# A minibinder against a fibronectin type-III domain-containing protein

The surface covered by this binder consists mostly of β-strands and their adjoining loops, with acidic side chains lying among hydrophobic ones. It belongs to a fibronectin type-III domain-containing protein from Entotheonella.

Target sequence: MPEVDFTVFIEINATDGDAGLQGKLDGDAWNLATVMRPDGATIFEFTPQNNLMDHGVTELQWESNEPPFTELPLADFLGRFPAGEYTAQIVTIEGEPLMDTSELTHNLPAGPVITAPEADAVVASGEDLTIMWEPVVDDIQRPGAGDLGSAIVSYLVVVEHESEDADEELAFLISADETQAVVPGSFLKPDRIYKIEVGAREESGNQTFTEHDVCTGVCPEEEE

Starting binder, 64 residues: PQLIFKFTRDKSGLATLIVISVDDDGEEKVLEEAVVENASFSLAERIFSSIASKYQFFFRRRRR

Predicted structure:
Amino acid sequence: MPEVDFTVFIEINATDGDAGLQGKLDGDAWNLATVMRPDGATIFEFTPQNNLMDHGVTELQWESNEPPFTELPLADFLGRFPAGEYTAQIVTIEGEPLMDTSELTHNLPAGPVITAPEADAVVASGEDLTIMWEPVVDDIQRPGAGDLGSAIVSYLVVVEHESEDADEELAFLISADETQAVVPGSFLKPDRIYKIEVGAREESGNQTFTEHDVCTGVCPEEEE
Amino acid sequence: PQLIFKFTRDKSGLATLIVISVDDDGEEKVLEEAVVENASFSLAERIFSSIASKYQFFFRRRRR
């Protein structure tokens, strides 16, 4: 088993229209970490200071900025982060160099098409809600072509409400051969707006989300 | 099969986190349960992340 574990992938919000690079590094206690693109250029360097330098770090998770596609088109984002082998190198607190690699692909799922509930639907509080979506077969770069170059490995469904009075979240990790999730009615309280997200993750780790808002009761209109 | 992560926190600070497995026959089993009074959002998020990593489930940072 490797003594360092490195993963990098792209996450896309198909509704908001943005993309970001995410990374995770976990290993034996280290005090220097470097991440490099396929051409060898360093994109990330982290070293703790003082007592933490001597003590060491084991896990670091990070995400990039996510400019909207209106500012940074997806093709330009992908140009910044070419597909290929990304390398993480660490130096342990004992001075041992370790490395791991992660393959970043540009196999990017299209945002799942949520077929139920419809965006901005009014749904009943206290009753089970079935969220349904179509299997993802497209790459978001070529809508409608059915040519995603890798298999979907899972779906993630998130239903959340956040207000001054409550923070509530329900998440479902669902196998790739299923395309629905049932929200128990006990989770759905009256007079709320819930955000529903459905994300598709493909073999290399890239994930794309689609969002729908729904409400229980009268949905407030956004004021001018 | 599914894994379900349910997190709630109300304004009184009562937070619950439940992890449930659902098999292909629809049978549910509670795998984890945590109930914390007077929880801040950051405490509840930390508990969620700790439990999620036990099941190799990535917690979404953007959900904050």

All structures and binding outcomes here were computed by a model, not measured. Every mutation was made in the binder. Residues numbered above 64 belong to the target, and lower-numbered target residues are identified as such.

## The helix near the acidic residues

The model could not place the starting design on the target with confidence. The first variant put arginine in place of Phe41, a helix residue that therefore had no assignable contacts. According to the model, this probably boosted affinity, and the mutation was kept. Arg41 lay against Asp167 and formed salt bridges with it and Glu169. A positive charge plausibly gave the helix an anchor among carboxylates that a phenyl ring could not provide.

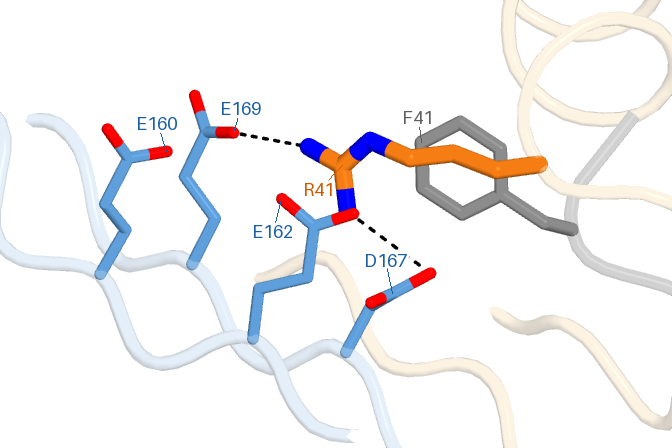
Arginine (orange) in place of Phe41 (gray), with target residues Glu160, Glu162, Asp167 and Glu169 in blue. Only one of the repeated predictions is pictured each time, with dashes for its possible hydrogen bonds; some don't hold up in repeat predictions, and the text doesn't count them.

One turn along the helix came lysine in place of Glu45, whose negative charge had been close to that of Glu169. With the lysine present, the target was predicted to be engaged better than by the best design so far, and this mutation was also kept. Lys45 formed salt bridges with Glu162 and Glu169, apparently turning repulsion into attraction. The binder shifted, gaining a backbone hydrogen bond from Pro1 to Ser175 and contact between Phe7 and Asp167, while Phe58 left target Lys24 and Arg62 left Glu160.

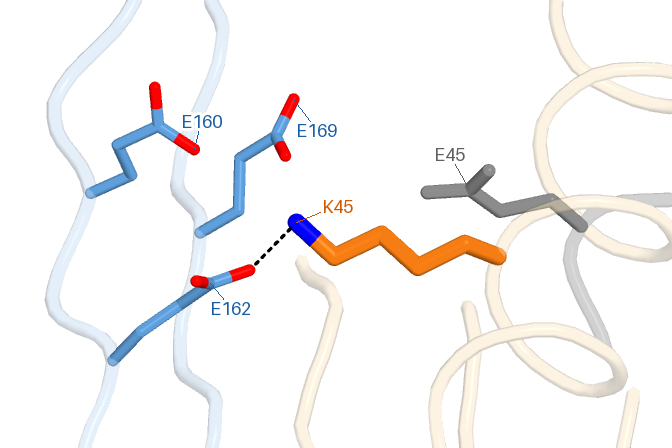
Lysine in place of Glu45, with target residues Glu160, Glu162 and Glu169.

## The C-terminal end of the helix

The next variant had tyrosine in place of Arg60, which only grazed Val153. Compared with the best design so far, it was predicted to reduce affinity and was dropped. Tyr60 found no lasting partner, and the binder moved, losing the bond from Pro1 to Ser175. The arginine's slight contact does not readily explain the result.

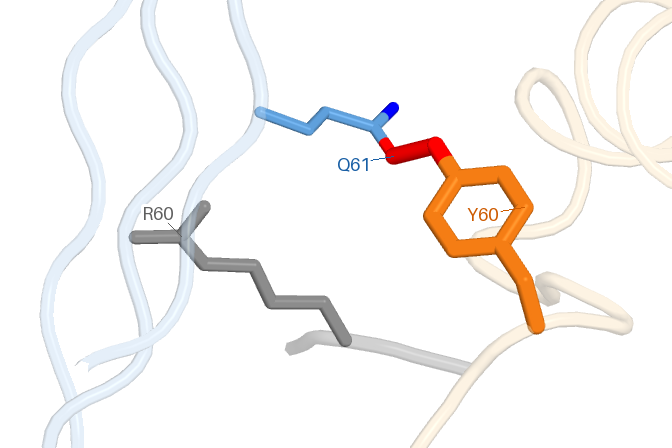
Tyrosine in place of Arg60, with target Gln61 and the earlier binder superimposed on the new pose.

Glutamate was then tried in place of Phe57, whose ring rested on target Thr7, Phe9 and Arg201. Given this mutation, the model expected diminished binding, so phenylalanine stayed. Glu57 made no consistent contact, and Pro1 again lost its bond. In this setting, aromatic packing seemed to have been surrendered with nothing in return.

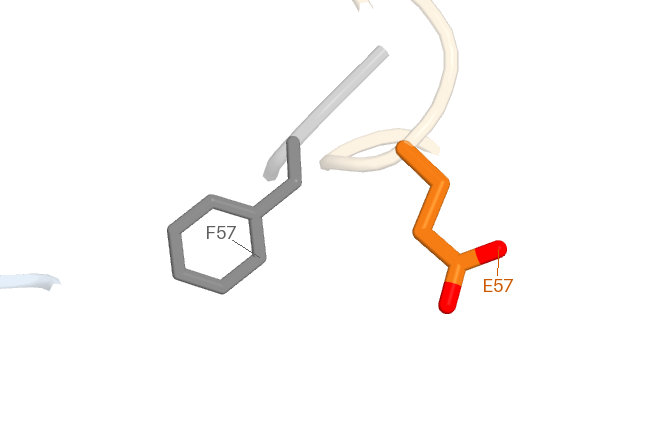
Glutamate in place of Phe57, with the earlier binder superimposed on the new pose and no target residue near enough to draw.

Another variant combined alanine in place of Ser53, leucine in place of Phe57 and valine in place of Phe59. Ser53 had brushed target Lys24 and Gln61, Phe57 had the contacts just described, and Phe59 had covered Ser154, Leu173, Ile174 and Ser175. Predicted binding became far worse, and the set was discarded. In a shifted pose, Ala53 and Leu57 only skimmed target Lys24, and Val59 had no stable contact. Removing both rings probably cost much buried surface, although no single mutation could be blamed.

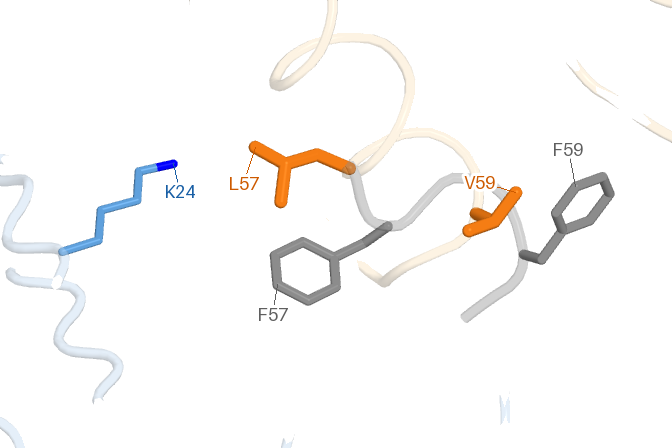
Valine in place of Phe59 and leucine in place of Phe57, with target Lys24 and the earlier binder superimposed on the new pose.

Asparagine in place of Phe59 changed only the residue covering the patch around Leu173. By the model's estimate, this probably lowered affinity, and it was not retained. The binder moved, and Asn59 made only a glancing contact with Phe209. A small polar amide was presumably a poor substitute for a ring on this partly hydrophobic surface.

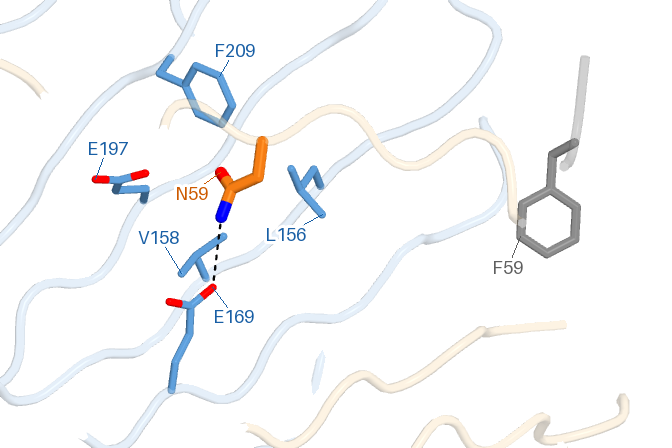
Asparagine in place of Phe59, with target Leu156, Val158, Glu169, Glu197 and Phe209 and the earlier binder superimposed on the new pose.

## The paired strands and the helix beside them

The binder's first strand paired with a target strand through backbone hydrogen bonds. Here a variant put phenylalanine in place of Gln2, lysine in place of Phe7 and isoleucine in place of Thr8. Gln2 had touched Ile174, Thr8 had touched Glu168, and Phe7 had lain against Asp167 and Glu169, bonding to the latter's backbone. With these mutations, the modelled target was engaged less well than by the best design so far, and none was kept. Phe2 reached Phe172 as well as Ile174, Lys7 added salt bridges with Asp167 and Glu169, and Ile8 stayed on Glu168. Pro1 lost its bond, but these otherwise favorable-looking contacts leave the decline unexplained.

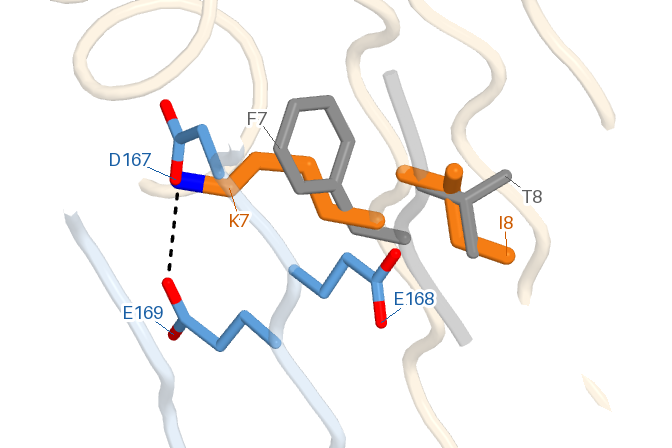
Lysine in place of Phe7 and isoleucine in place of Thr8, with target Asp167, Glu168 and Glu169.

Next came aspartate in place of Phe5, lysine in place of Arg9 and tyrosine in place of Phe59. Phe5 had packed against Ala171 and Arg9 had formed a salt bridge with Asp167, each also bonding to its partner's backbone, while Phe59 occupied the Leu173 patch. Relative to the best design so far, the combination was predicted to reduce affinity greatly and was rejected. The binder could no longer be placed reliably. Aspartate near an acidic strand was a plausible cause, but its effect was not isolated.

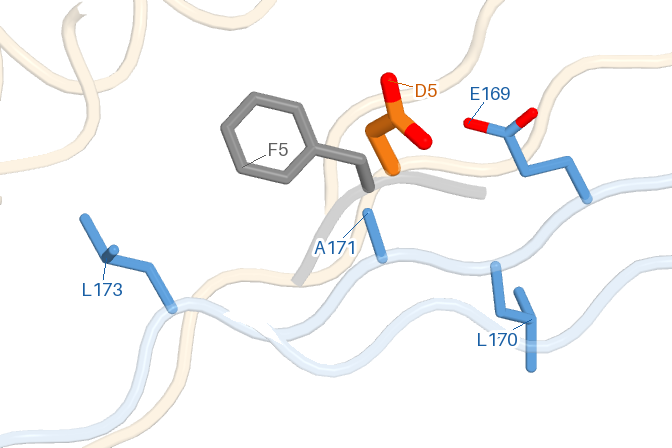
Aspartate in place of Phe5, with target Glu169, Leu170, Ala171 and Leu173.

A further variant had threonine in place of Ile4, tryptophan in place of Phe5 and tyrosine in place of Phe59. The old residues had rested on Phe172, Ala171 and the Leu173 patch, respectively. The model expected sharply diminished binding, and the variant was set aside. Thr4 still met Phe172, and Trp5 kept Ala171 while adding Leu156 and a hydrogen bond to Glu169. However, the pose shifted and Tyr59 merely brushed Glu169. Leaving the Leu173 patch may have outweighed the new strand contacts.

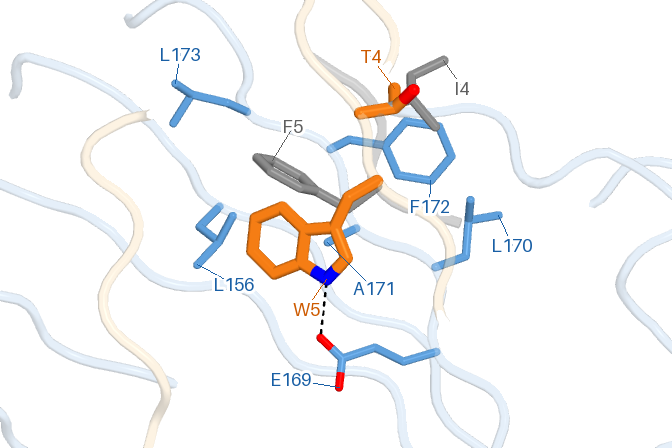
Tryptophan in place of Phe5 and threonine in place of Ile4, with target Leu156 and Glu169 through Leu173.

Tyrosine in place of Phe57 added a hydroxyl to the ring lying on target Thr7, Phe9 and Arg201. Computed binding got worse, so Phe57 remained. Tyr57 touched only Arg201, suggesting that the hydroxyl did not fit where the ring had sat.

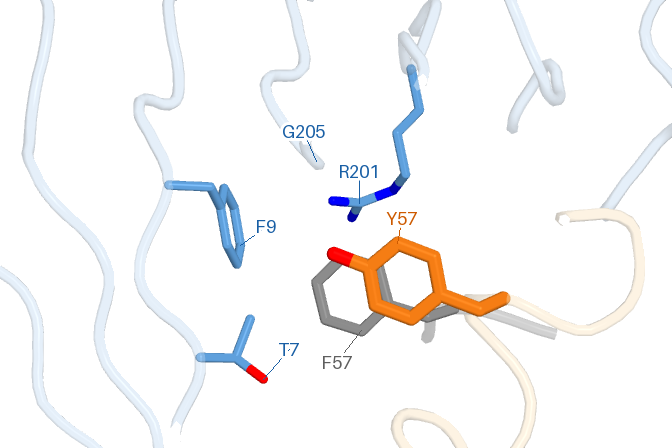
Tyrosine in place of Phe57, with target Thr7, Phe9, Arg201 and Gly205.

The following variant carried valine in place of Gln2, glutamine in place of Leu43 and isoleucine in place of Ala52. Gln2 had contacted Ile174, whereas neither helix residue had a regular partner. In the model, the combination probably boosted affinity, and all three were carried forward. Val2 lay against Phe172 and Ile174, Ile52 reached Leu156, and Gln43 stayed out of contact. Elsewhere, Phe48 met Glu169, Gln56 met Arg201 and Phe57 met Gly205. Pro1 lost its bond, but Asp24 no longer lay near the like-charged Glu178. Added hydrophobic packing was a likely contributor, though the credit could not be divided.

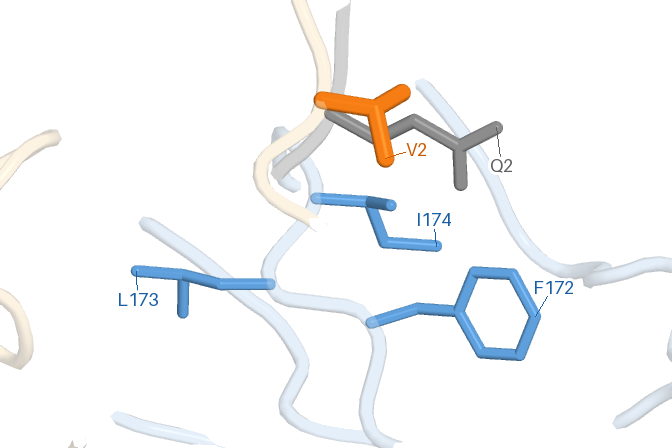
Valine in place of Gln2, with target Phe172, Leu173 and Ile174.

## The helix near Arg201 and Leu173

On this new background, glutamate was again put in place of Phe57, which now touched target Thr7, Phe9, Arg201 and Gly205. With it, the target was predicted to be engaged better than by the best design so far, and the mutation was adopted. Glu57 formed a salt bridge with Arg201. Gln56 left target Phe9 and Arg201 to lie on Leu173 and hydrogen-bond to Gln207. The same mutation had earlier found no partner, so the intervening changes may have seated the helix where the charges could pair.

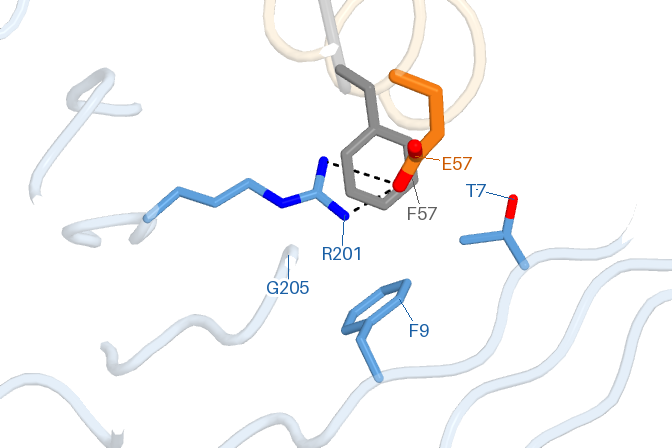
Glutamate in place of Phe57, with target Thr7, Phe9, Arg201 and Gly205.

Leucine was then put in place of Phe59, which covered Ser154, Leu173 and Ser175. It was predicted roughly to preserve the affinity of the best design so far, which kept its phenylalanine. Leu59 held only Leu173, and Arg60 lost its packing against Arg201. Valine, asparagine and tyrosine at position 59 had shown no contact with Leu173, which suggests that this hydrophobic contact was the important one.

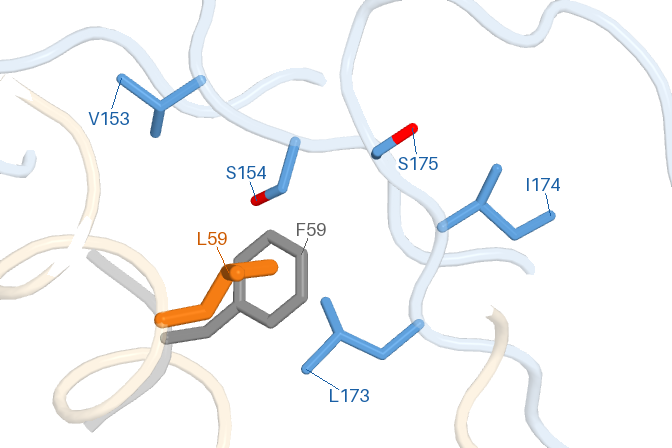
Leucine in place of Phe59, with target Val153, Ser154, Leu173, Ile174 and Ser175.

## The face and edge of the target sheet

One variant combined valine in place of Leu3, histidine in place of Arg41 and asparagine in place of Arg61. Leu3 had met Leu173 through both packing and a backbone bond. Arg41 had formed salt bridges with Glu162 and Asp167 and bonded to the Ser163 backbone. Arg61, just beyond the helix, had paired with target Asp5 and hydrogen-bonded to target Thr7. Given these mutations, the model expected weaker binding, and they were dropped. Val3 kept only the backbone bond, His41 made hydrogen bonds instead of salt bridges, and Asn61 had no lasting contact. Losing positive charge probably mattered, though so might the lost packing.

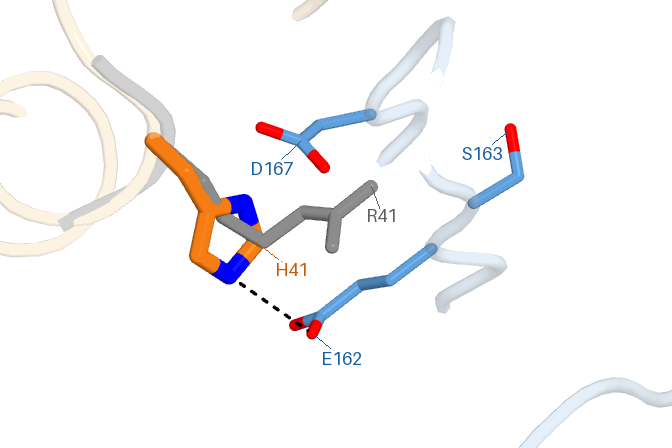
Histidine in place of Arg41, with target Glu162, Ser163 and Asp167.

Another had isoleucine in place of Leu3, glutamine in place of Phe7 and arginine in place of Ser49. Leu3 and Phe7 had packed against, and backbone-bonded to, Leu173 and Glu169, respectively, while Ser49 in the helix had no steady partner. Predicted binding got better, and the set was kept. Ile3 preserved the leucine's contacts, and Gln7 retained the backbone bond. Arg49 lay across Val158 and formed a salt bridge with Glu197, while Phe48 gained Leu170 and Ala171, and Lys11 gained Glu164. The arginine's reach offers a likely explanation, but it was not tested alone.

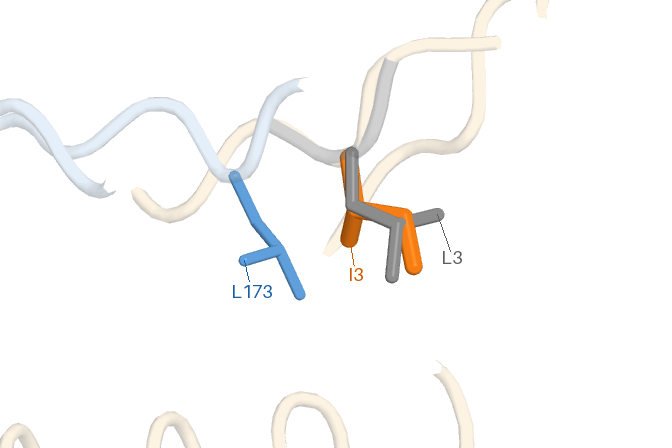
Isoleucine in place of Leu3, with target Leu173.

Leucine was tried in place of Arg9, a strand residue joined to Asp167 by a salt bridge and a backbone bond. According to the model, this probably left affinity about the same, and Arg9 stayed. Leu9 kept the backbone bond, suggesting that this salt bridge contributed little.

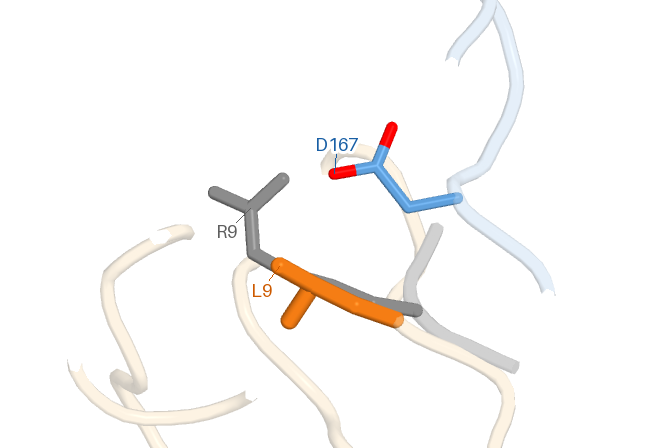
Leucine in place of Arg9, with target Asp167.

## The whole interface

The best design overall carried Val2, Ile3, Gln7, Arg41, Gln43, Lys45, Arg49, Ile52 and Glu57. It was predicted to bind far better than the starting design, with a confidently modelled interface.

Final binder: PVIIFKQTRDKSGLATLIVISVDDDGEEKVLEEAVVENASRSQAKRIFRSIISKYQEFFRRRRR

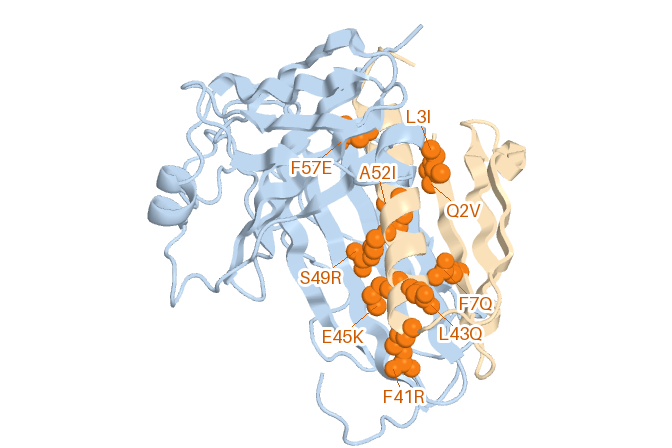
The final complex, with the target in pale blue, the binder in pale orange and side chains that differ from the start as orange spheres.

The predictions favor a strand that extends the target's sheet, with binder positions 3, 5, 7 and 9 bonding to the backbones of Leu173, Ala171, Glu169 and Asp167. Hydrophobic side chains at positions 2 to 5 suit the stretch from Ala171 to Leu173, while positions 7 and 9 appear more tolerant. On the helix, they favor long positive side chains at 41 and 45 facing the acidic cluster, and probably arginine at 49 for Glu197 and isoleucine at 52 for Leu156. Position 59 is best filled by phenylalanine or leucine against Leu173, and the arginines at 60 and perhaps 61 are worth retaining.

The predictions argue against an acid at 45 or possibly 5, a polar side chain at 59, and tyrosine at 57 or 60. Glutamate at 57 is favored over phenylalanine only where the rest of the binder lets it pair with Arg201.